# Editing a minibinder against an exo-alpha-sialidase

The target is an exo-alpha-sialidase from Rhodospirillales, possibly a single domain of it: MTIALVDGFFTEAGSSDQVSLKDRFNLSLHGNFTATVVLQRSFDRGVTWHAVEALTAPIQTTGDEPEAYVNYRLSCTSYTAGPVFYRLSQ

The starting minibinder: SQVERMAKALVKAGISPEKARKAAKLIMRGYNFNQGRNAEEEGEEDDEELTEEELDEMEEQAGDKFSGAFEMAKEAAKKAS

Folding the sequences together gives this model.
Amino acid sequence: MTIALVDGFFTEAGSSDQVSLKDRFNLSLHGNFTATVVLQRSFDRGVTWHAVEALTAPIQTTGDEPEAYVNYRLSCTSYTAGPVFYRLSQ
Amino acid sequence: SQVERMAKALVKAGISPEKARKAAKLIMRGYNFNQGRNAEEEGEEDDEELTEEELDEMEEQAGDKFSGAFEMAKEAAKKAS
């Protein structure tokens, strides 16, 4: 059973919905795309966002967030071709 | 729904609403297959299938922004045949 999930796609620059993640979580980017997607996190419930990692190619990986009440999202900062399909979950 | 989001994006790129809706369904079907998800809407009754030629025409009209989407739609169409 997945407790937290954000999935979707980018067809232009923009940001995904945010999700609260703690401990191990999944990050997936998939598709045939030319774009930059930045994994971001927020310590203030989505008011300010900090870059964690910039991604420019398909990837299947995990992260680890030791602190409670941290929100994550994906932000597509440049977009040429896609879509970029994404998933953040635990 | 994500199908509706994809269809709206295709309409914005100039695809007719009817063709955009059909293409969006096929694109999302291809994405779900690649993710291993079940095809809850795969018991579709009357989906008019798009030919590869029609998909190529829409891809040309929509441009590079959607090239990956149409690649996925073509793969889904092949598996559905």
């Amino acid at each position: 059973m997945t407790i937290a999930l954000v999935d979707g796609f980018f067809t232009e620059a923009g940001s995904s919905d945010q999700v609260s993640l703690k401990d191990r979580f999944n990050l997936s980017l998939h598709g045939n795309f030319t774009a930059t997607v930045v994994l971001q996190r927020s310590f203030d419930r989505g008011v300010t966002w900090h870059a964690v990692e910039a991604l420019t190619a398909p990837i299947q990986t995990t992260g680890d967030e030791p602190e409670a009440y941290v929100n994550y999202r994906l932000s597509c900062t440049s977009y040429t071709a896609g879509p970029v399909f994404y998933r953040l979950s635990q | 729904s994500q199908v509706e989001r994809m269809a709206k994006a295709l309409v914005k790129a100039g695809i007719s609403p009817e063709k955009a809706r059909k293409a969006a369904k096929l694109i999302m079907r291809g994405y779900n297959f690649n993710q291993g998800r079940n095809a809850e809407e795969e018991g579709e009754e009357d989906d008019e299938e798009l030919t590869e030629e029609e998909l190529d025409e829409m891809e040309e009209q929509a441009g590079d922004k959607f090239s990956g989407a149409f690649e996925m739609a073509k793969e889904a169409a092949k598996k559905a045949s």

Every structure and change in binding here is a prediction, not a measurement.

## Asn34 to Asp and Gln35 to Met

Together, these helix 2 edits greatly improve predicted binding. Both old side chains only graze the target's His30. Now Asp34 hydrogen-bonds to it and both new residues lie against its ring, which probably outweighs the loss of binder Lys12's salt bridge to target Glu12. This mutant becomes the parent sequence.

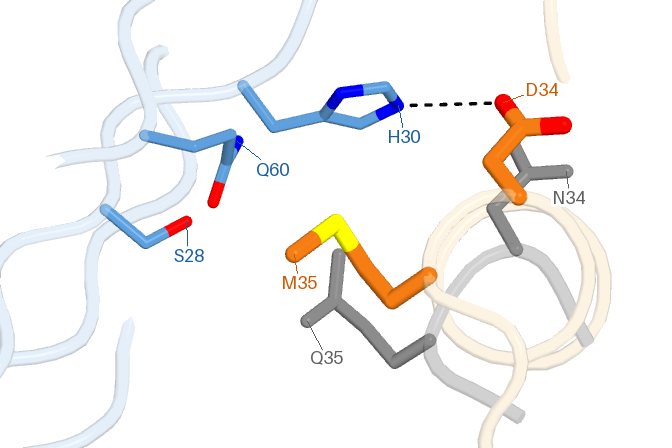
Asn34 to Asp and Gln35 to Met near Ser28, His30 and Gln60, with old side chains gray, new ones orange and target residues blue. These views use one predicted model apiece and draw its polar contacts as dashes; some don't hold up in repeat predictions, and the text doesn't count them.

## Arg5 to Asn and Ile27 to Thr

This pair is predicted to stabilize the complex. In helix 1, Asn5 rests on target Phe9 as Arg did; in helix 2, Thr27 stays at the fringe of target Phe85. Binder Met28 loses touch with Phe9, so the contacts don't explain the gain. Both edits are kept.

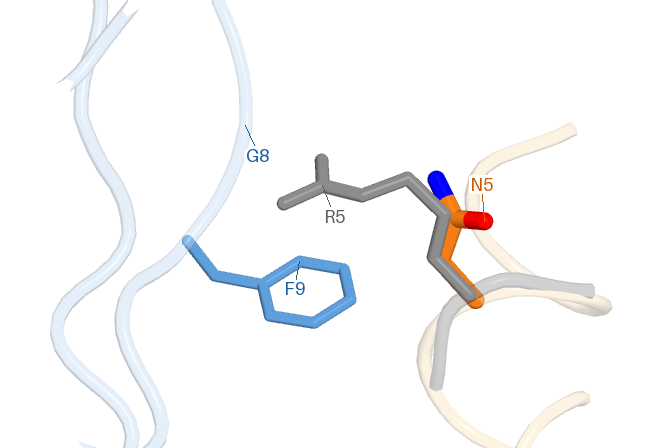
Arg5 to Asn beside target Gly8 and Phe9.

## Tyr31 to Trp

The modelled interface deteriorates. Trp keeps Tyr's contacts with target His30 and Phe85 and adds Gly8, while binder Thr27 and Met28 gain contacts too. The larger ring may fit this part of helix 2 less comfortably despite touching more. Tyr31 stays.

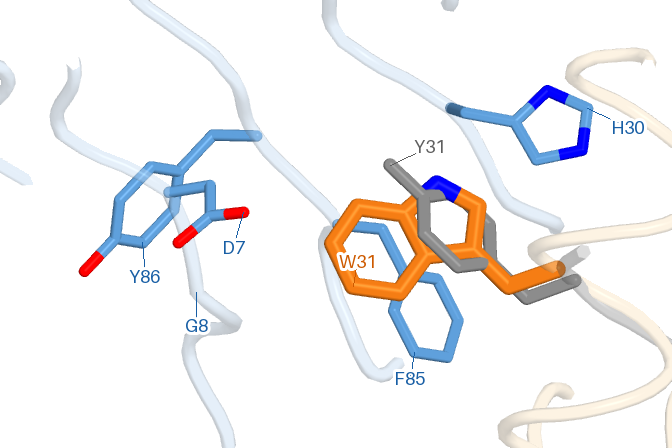
Tyr31 to Trp among target Gly8, His30 and Phe85.

## Tyr31 to Arg and Glu71 to Val

Predicted binding is sharply reduced, and neither edit is kept. Arg31 still meets target Phe85 but lets go of His30. In helix 4, Val71 touches target Asn32 but cannot hydrogen-bond to it as Glu does. Either loss could be responsible.

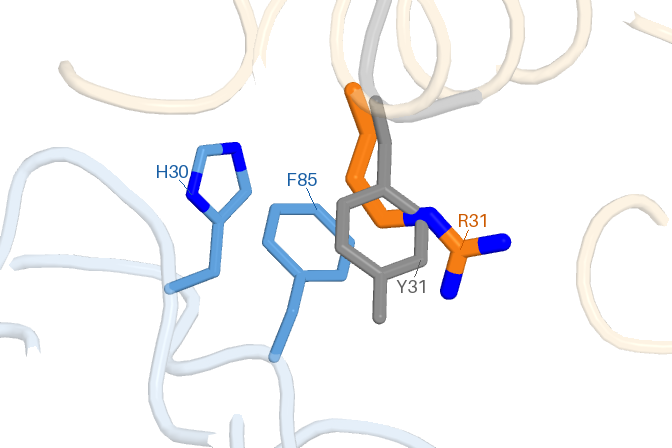
Tyr31 to Arg beside target His30 and Phe85.

## Phe66 to Met

This loop edit is expected to help, and it joins the parent sequence. Met retains Phe's contact with target Thr11 and also reaches Pro83, perhaps because a flexible chain settles more easily than a rigid ring. Binder Lys12 regains its salt bridge, and Met28 returns to target Phe9.

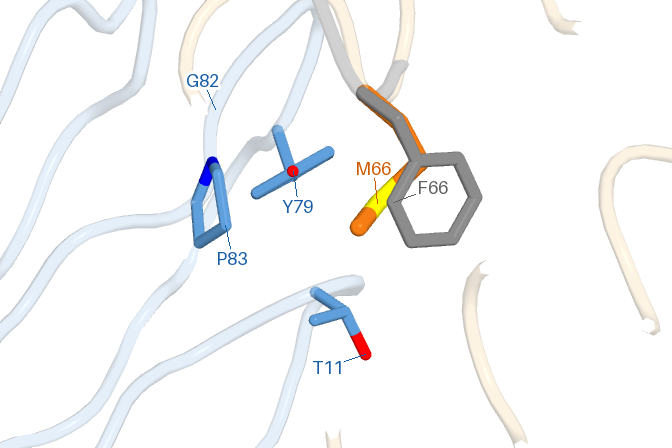
Phe66 to Met near target Thr11 and Pro83.

## Asp34 to Pro and Glu71 to Ile

The pair is predicted to destabilize the complex severely and is dropped. Pro34 gives up target His30 and only brushes Arg87, while Ile71 touches target Asn32 without a hydrogen bond. Both edits remove polar partners, and proline may also distort helix 2.

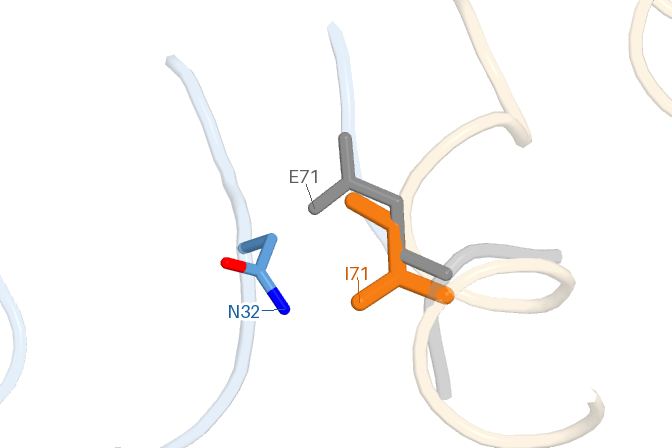
Glu71 to Ile beside target Asn32.

## Met6 to Gln and Lys12 to Phe

These helix 1 edits are expected to hurt badly, and the mutant cannot be placed reliably on the target. In the parent sequence, which stands, Met6 nestles among target Phe9, Pro83 and Phe85, and Lys12 pairs with Glu12. Polar Gln plausibly suits that greasy patch poorly, though it isn't tested alone.

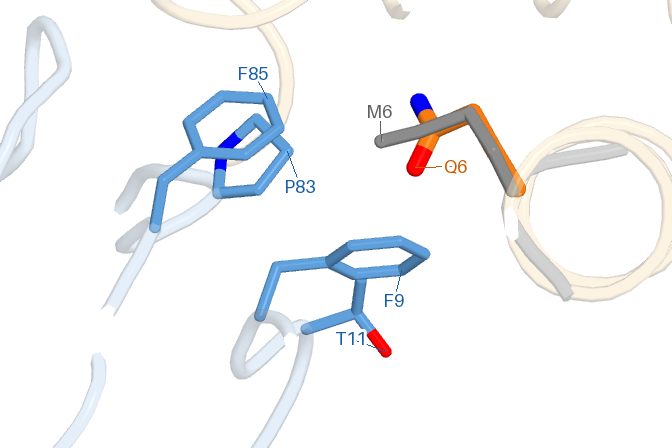
Met6 to Gln, laid onto the parent's pose, with target Phe9, Thr11, Pro83 and Phe85.

## Met58 to Leu and Met72 to Leu

The modelled interface improves, and both edits carry forward. Position 58, in helix 3, has no lasting target contact with either residue. In helix 4, Leu72 leans on target Phe85 just as Met did. Leucine favors helices and suits an aromatic neighbor, but the contacts don't reveal the source of the gain.

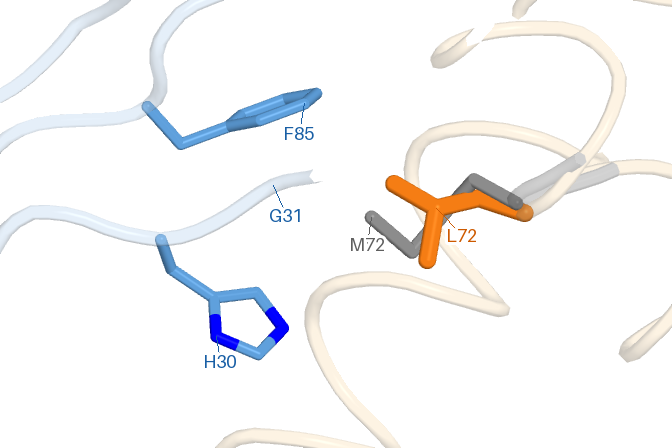
Met72 to Leu near target His30, Gly31 and Phe85.

## Asn5 to Tyr and Asp34 to Arg

Predicted binding falls steeply, so the parent sequence is retained. Tyr5 stays against target Phe9 and adds hydrogen bonds to its backbone and to Thr11. Arg34, however, loses Asp's hold on target His30 and finds no replacement, making it the likelier culprit.

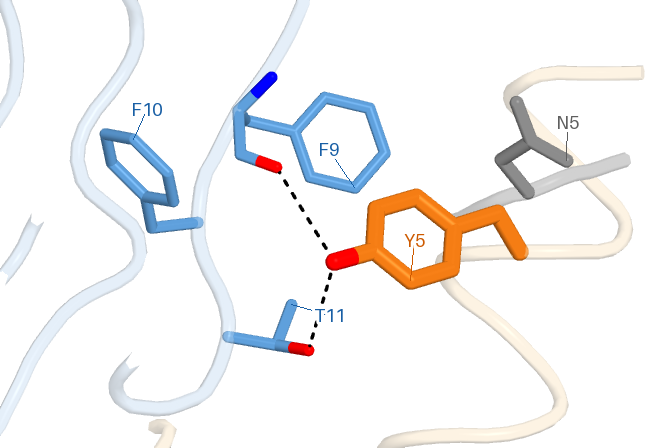
Asn5 to Tyr alongside target Phe9, Phe10 and Thr11.

## Lys65 to His and Met66 to Phe

These loop edits are expected to hurt and are discarded. His65 preserves Lys's backbone hydrogen bonds to target Tyr79 and Gly82 and adds a bond to the Thr80 backbone. Phe66 touches target Thr11, as Met does. Restoring Phe undoes an earlier gain, which may account for the decline.

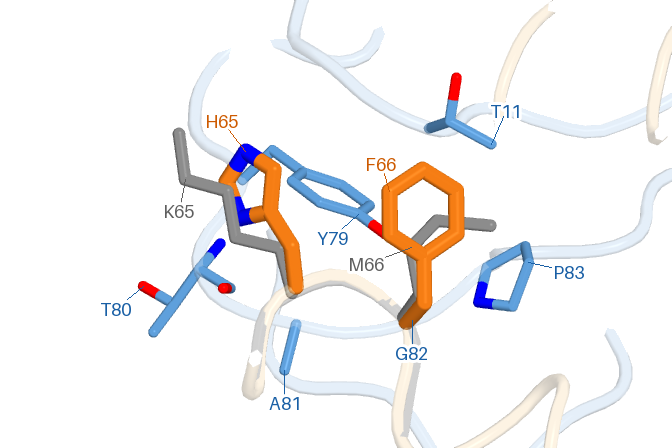
Lys65 to His and Met66 to Phe near target Thr11, Tyr79, Thr80 and Gly82.

## Asp34 to Asn and Lys65 to Arg

This mutant is predicted to destabilize the complex and is set aside. Arg65 keeps the backbone bonds and engages target Tyr79 further, but Asn34 no longer holds target His30. Asn is nearly Asp's shape, so the negative charge may be what secures the histidine.

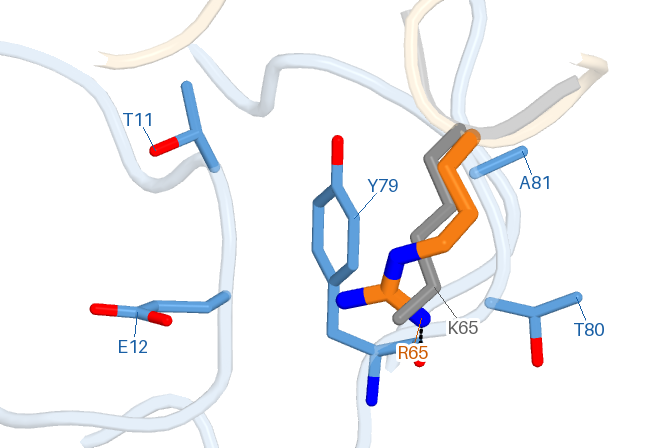
Lys65 to Arg near target Tyr79, Thr80 and Ala81.

## Gln2 to Asn and Asp64 to Pro

Predicted binding is essentially unchanged, and so the parent sequence stays. In helix 1, the shorter Asn2 still touches target Phe9 but loses Gln's hydrogen bond to the Asp7 backbone, suggesting that bond is dispensable. In the loop, Pro64 skims target Ala81 as Asp did.

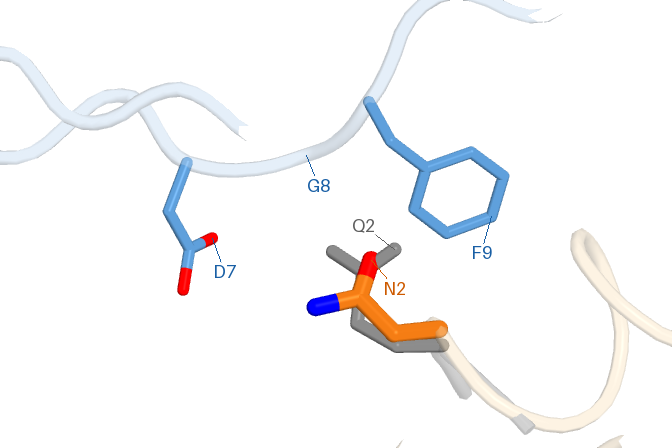
Gln2 to Asn by target Asp7, Gly8 and Phe9.

## Asp64 to Glu and Lys65 to Arg

The modelled interface neither improves nor deteriorates appreciably, and neither edit is adopted. Glu64 only skirts target Ala81 and Gly82, and Arg65 again adds contact with Tyr79. Since Arg is tolerated here, Asn34 probably caused the decline when those two were paired.

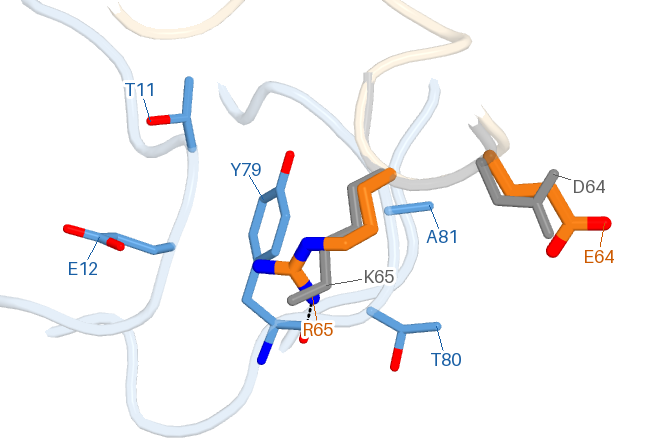
Asp64 to Glu and Lys65 to Arg near target Tyr79, Thr80 and Ala81.

## Gly68 to Lys and Glu71 to Lys

These helix 4 edits are predicted to destabilize the complex greatly and are rejected. Lys68 touches target Asn32 but loses Gly's backbone hydrogen bond to Gly82, while Lys71 loses Glu's bond to Asn32 and hardly reaches it. Glycine's lack of a side chain may be what lets the backbones meet.

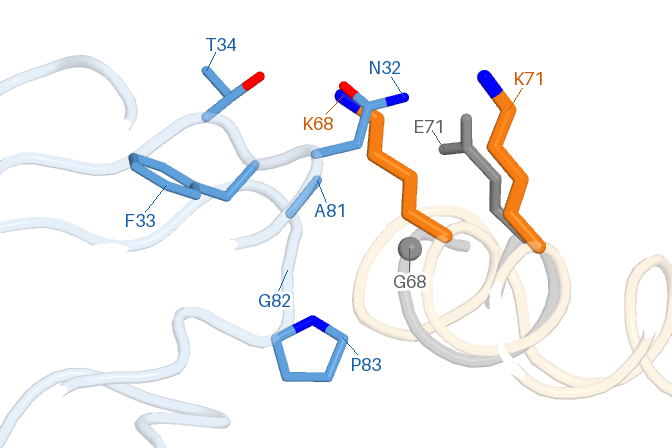
Gly68 to Lys and Glu71 to Lys near target Asn32, Gly82 and Pro83.

## Ala9 to Gly and Thr27 to Asp

Predicted binding is much reduced, with no dependable pose for the mutant, so both edits are left behind. Gly9 removes the methyl group that meets target Thr11 and may loosen helix 1. Asp27 would put a charge near hydrophobic target Phe85. Either could contribute.

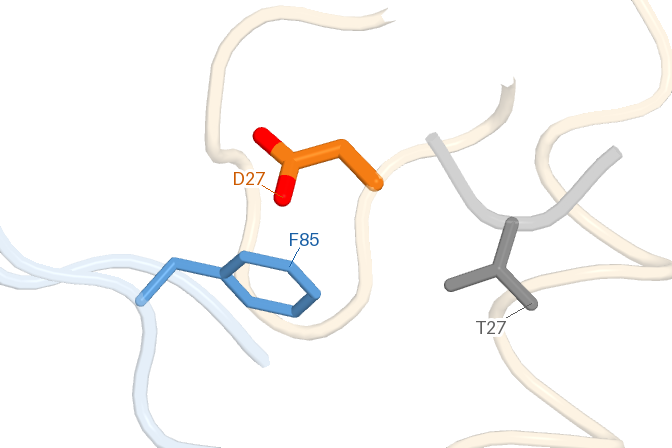
Thr27 to Asp, laid onto the parent's pose, near target Phe85.

## Lys12 to Ala and Lys65 to Glu

The pair is expected neither to help nor to hurt, and is not kept. Ala12 forfeits the salt bridge to target Glu12 at no evident cost. Glu65 reverses the charge yet keeps the bonds to target Tyr79 and Gly82, as these run through the binder's backbone.

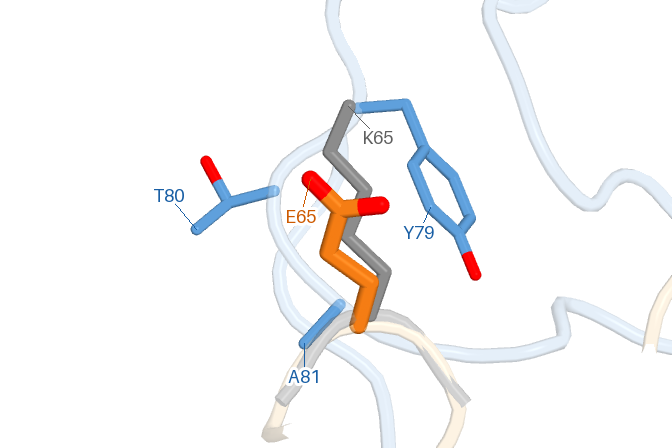
Lys65 to Glu beside target Tyr79, Thr80 and Ala81.

## Asp34 to Glu and Asp46 to Glu

Predicted binding holds about level, leaving the parent sequence in place. Glu34 hydrogen-bonds to target His30 and lies against it just like Asp, supporting the idea that a carboxylate matters more than its reach. Loop position 46 stays clear of the target either way.

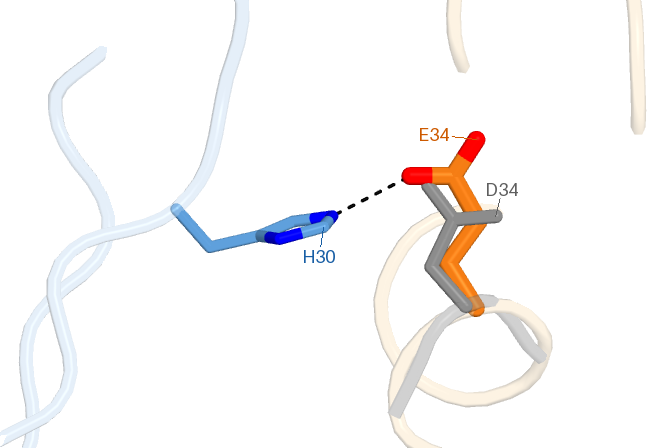
Asp34 to Glu beside target His30.

## The final design and what the target wants

The best design is the mutant that introduced Leu58 and Leu72, and it also carries Asn5, Thr27, Asp34, Met35 and Met66. Its interface is confidently modelled, and its predicted binding is far better than at the start.

Its sequence: SQVENMAKALVKAGISPEKARKAAKLTMRGYNFDMGRNAEEEGEEDDEELTEEELDELEEQAGDKMSGAFELAKEAAKKAS

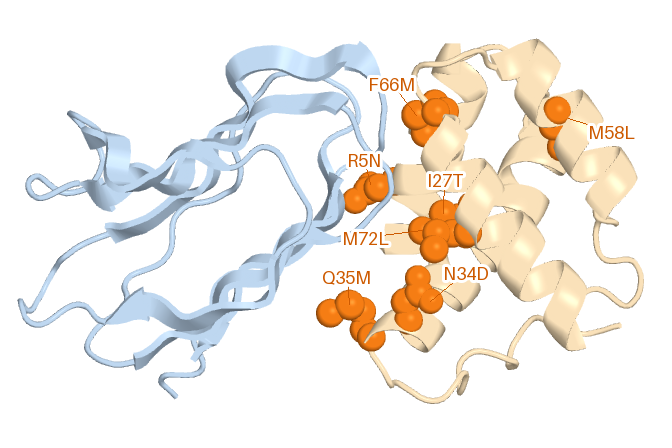
The final complex, with the target pale blue, the binder pale orange and side chains that differ from the start as orange spheres.

The predictions favor hydrophobic cover for the target's Phe9, Pro83 and Phe85, supplied by binder Met6, Met28, Ala69 and Leu72. Tyr is preferred to Trp at binder position 31, against His30 and Phe85, and Met to Phe at 66, which joins Ala9 against Thr11.

At the target's His30, they favor Asp or Glu at binder position 34, with Met35 alongside; mutants carrying Asn, Pro or Arg at 34 lose that contact and fare worse. They also favor keeping Glu71 for target Asn32 and Gly68 for target Gly82, though these were only changed alongside other edits. With the same caveat, they argue against polar Gln at 6, Gly at 9 and Asp at 27.

Binder positions 2, 12, 46 and 64 look more forgiving, as does 65, where the backbone makes the hydrogen bonds that persist. Extra contacts alone do not ensure better predicted binding, especially when they come at the expense of His30.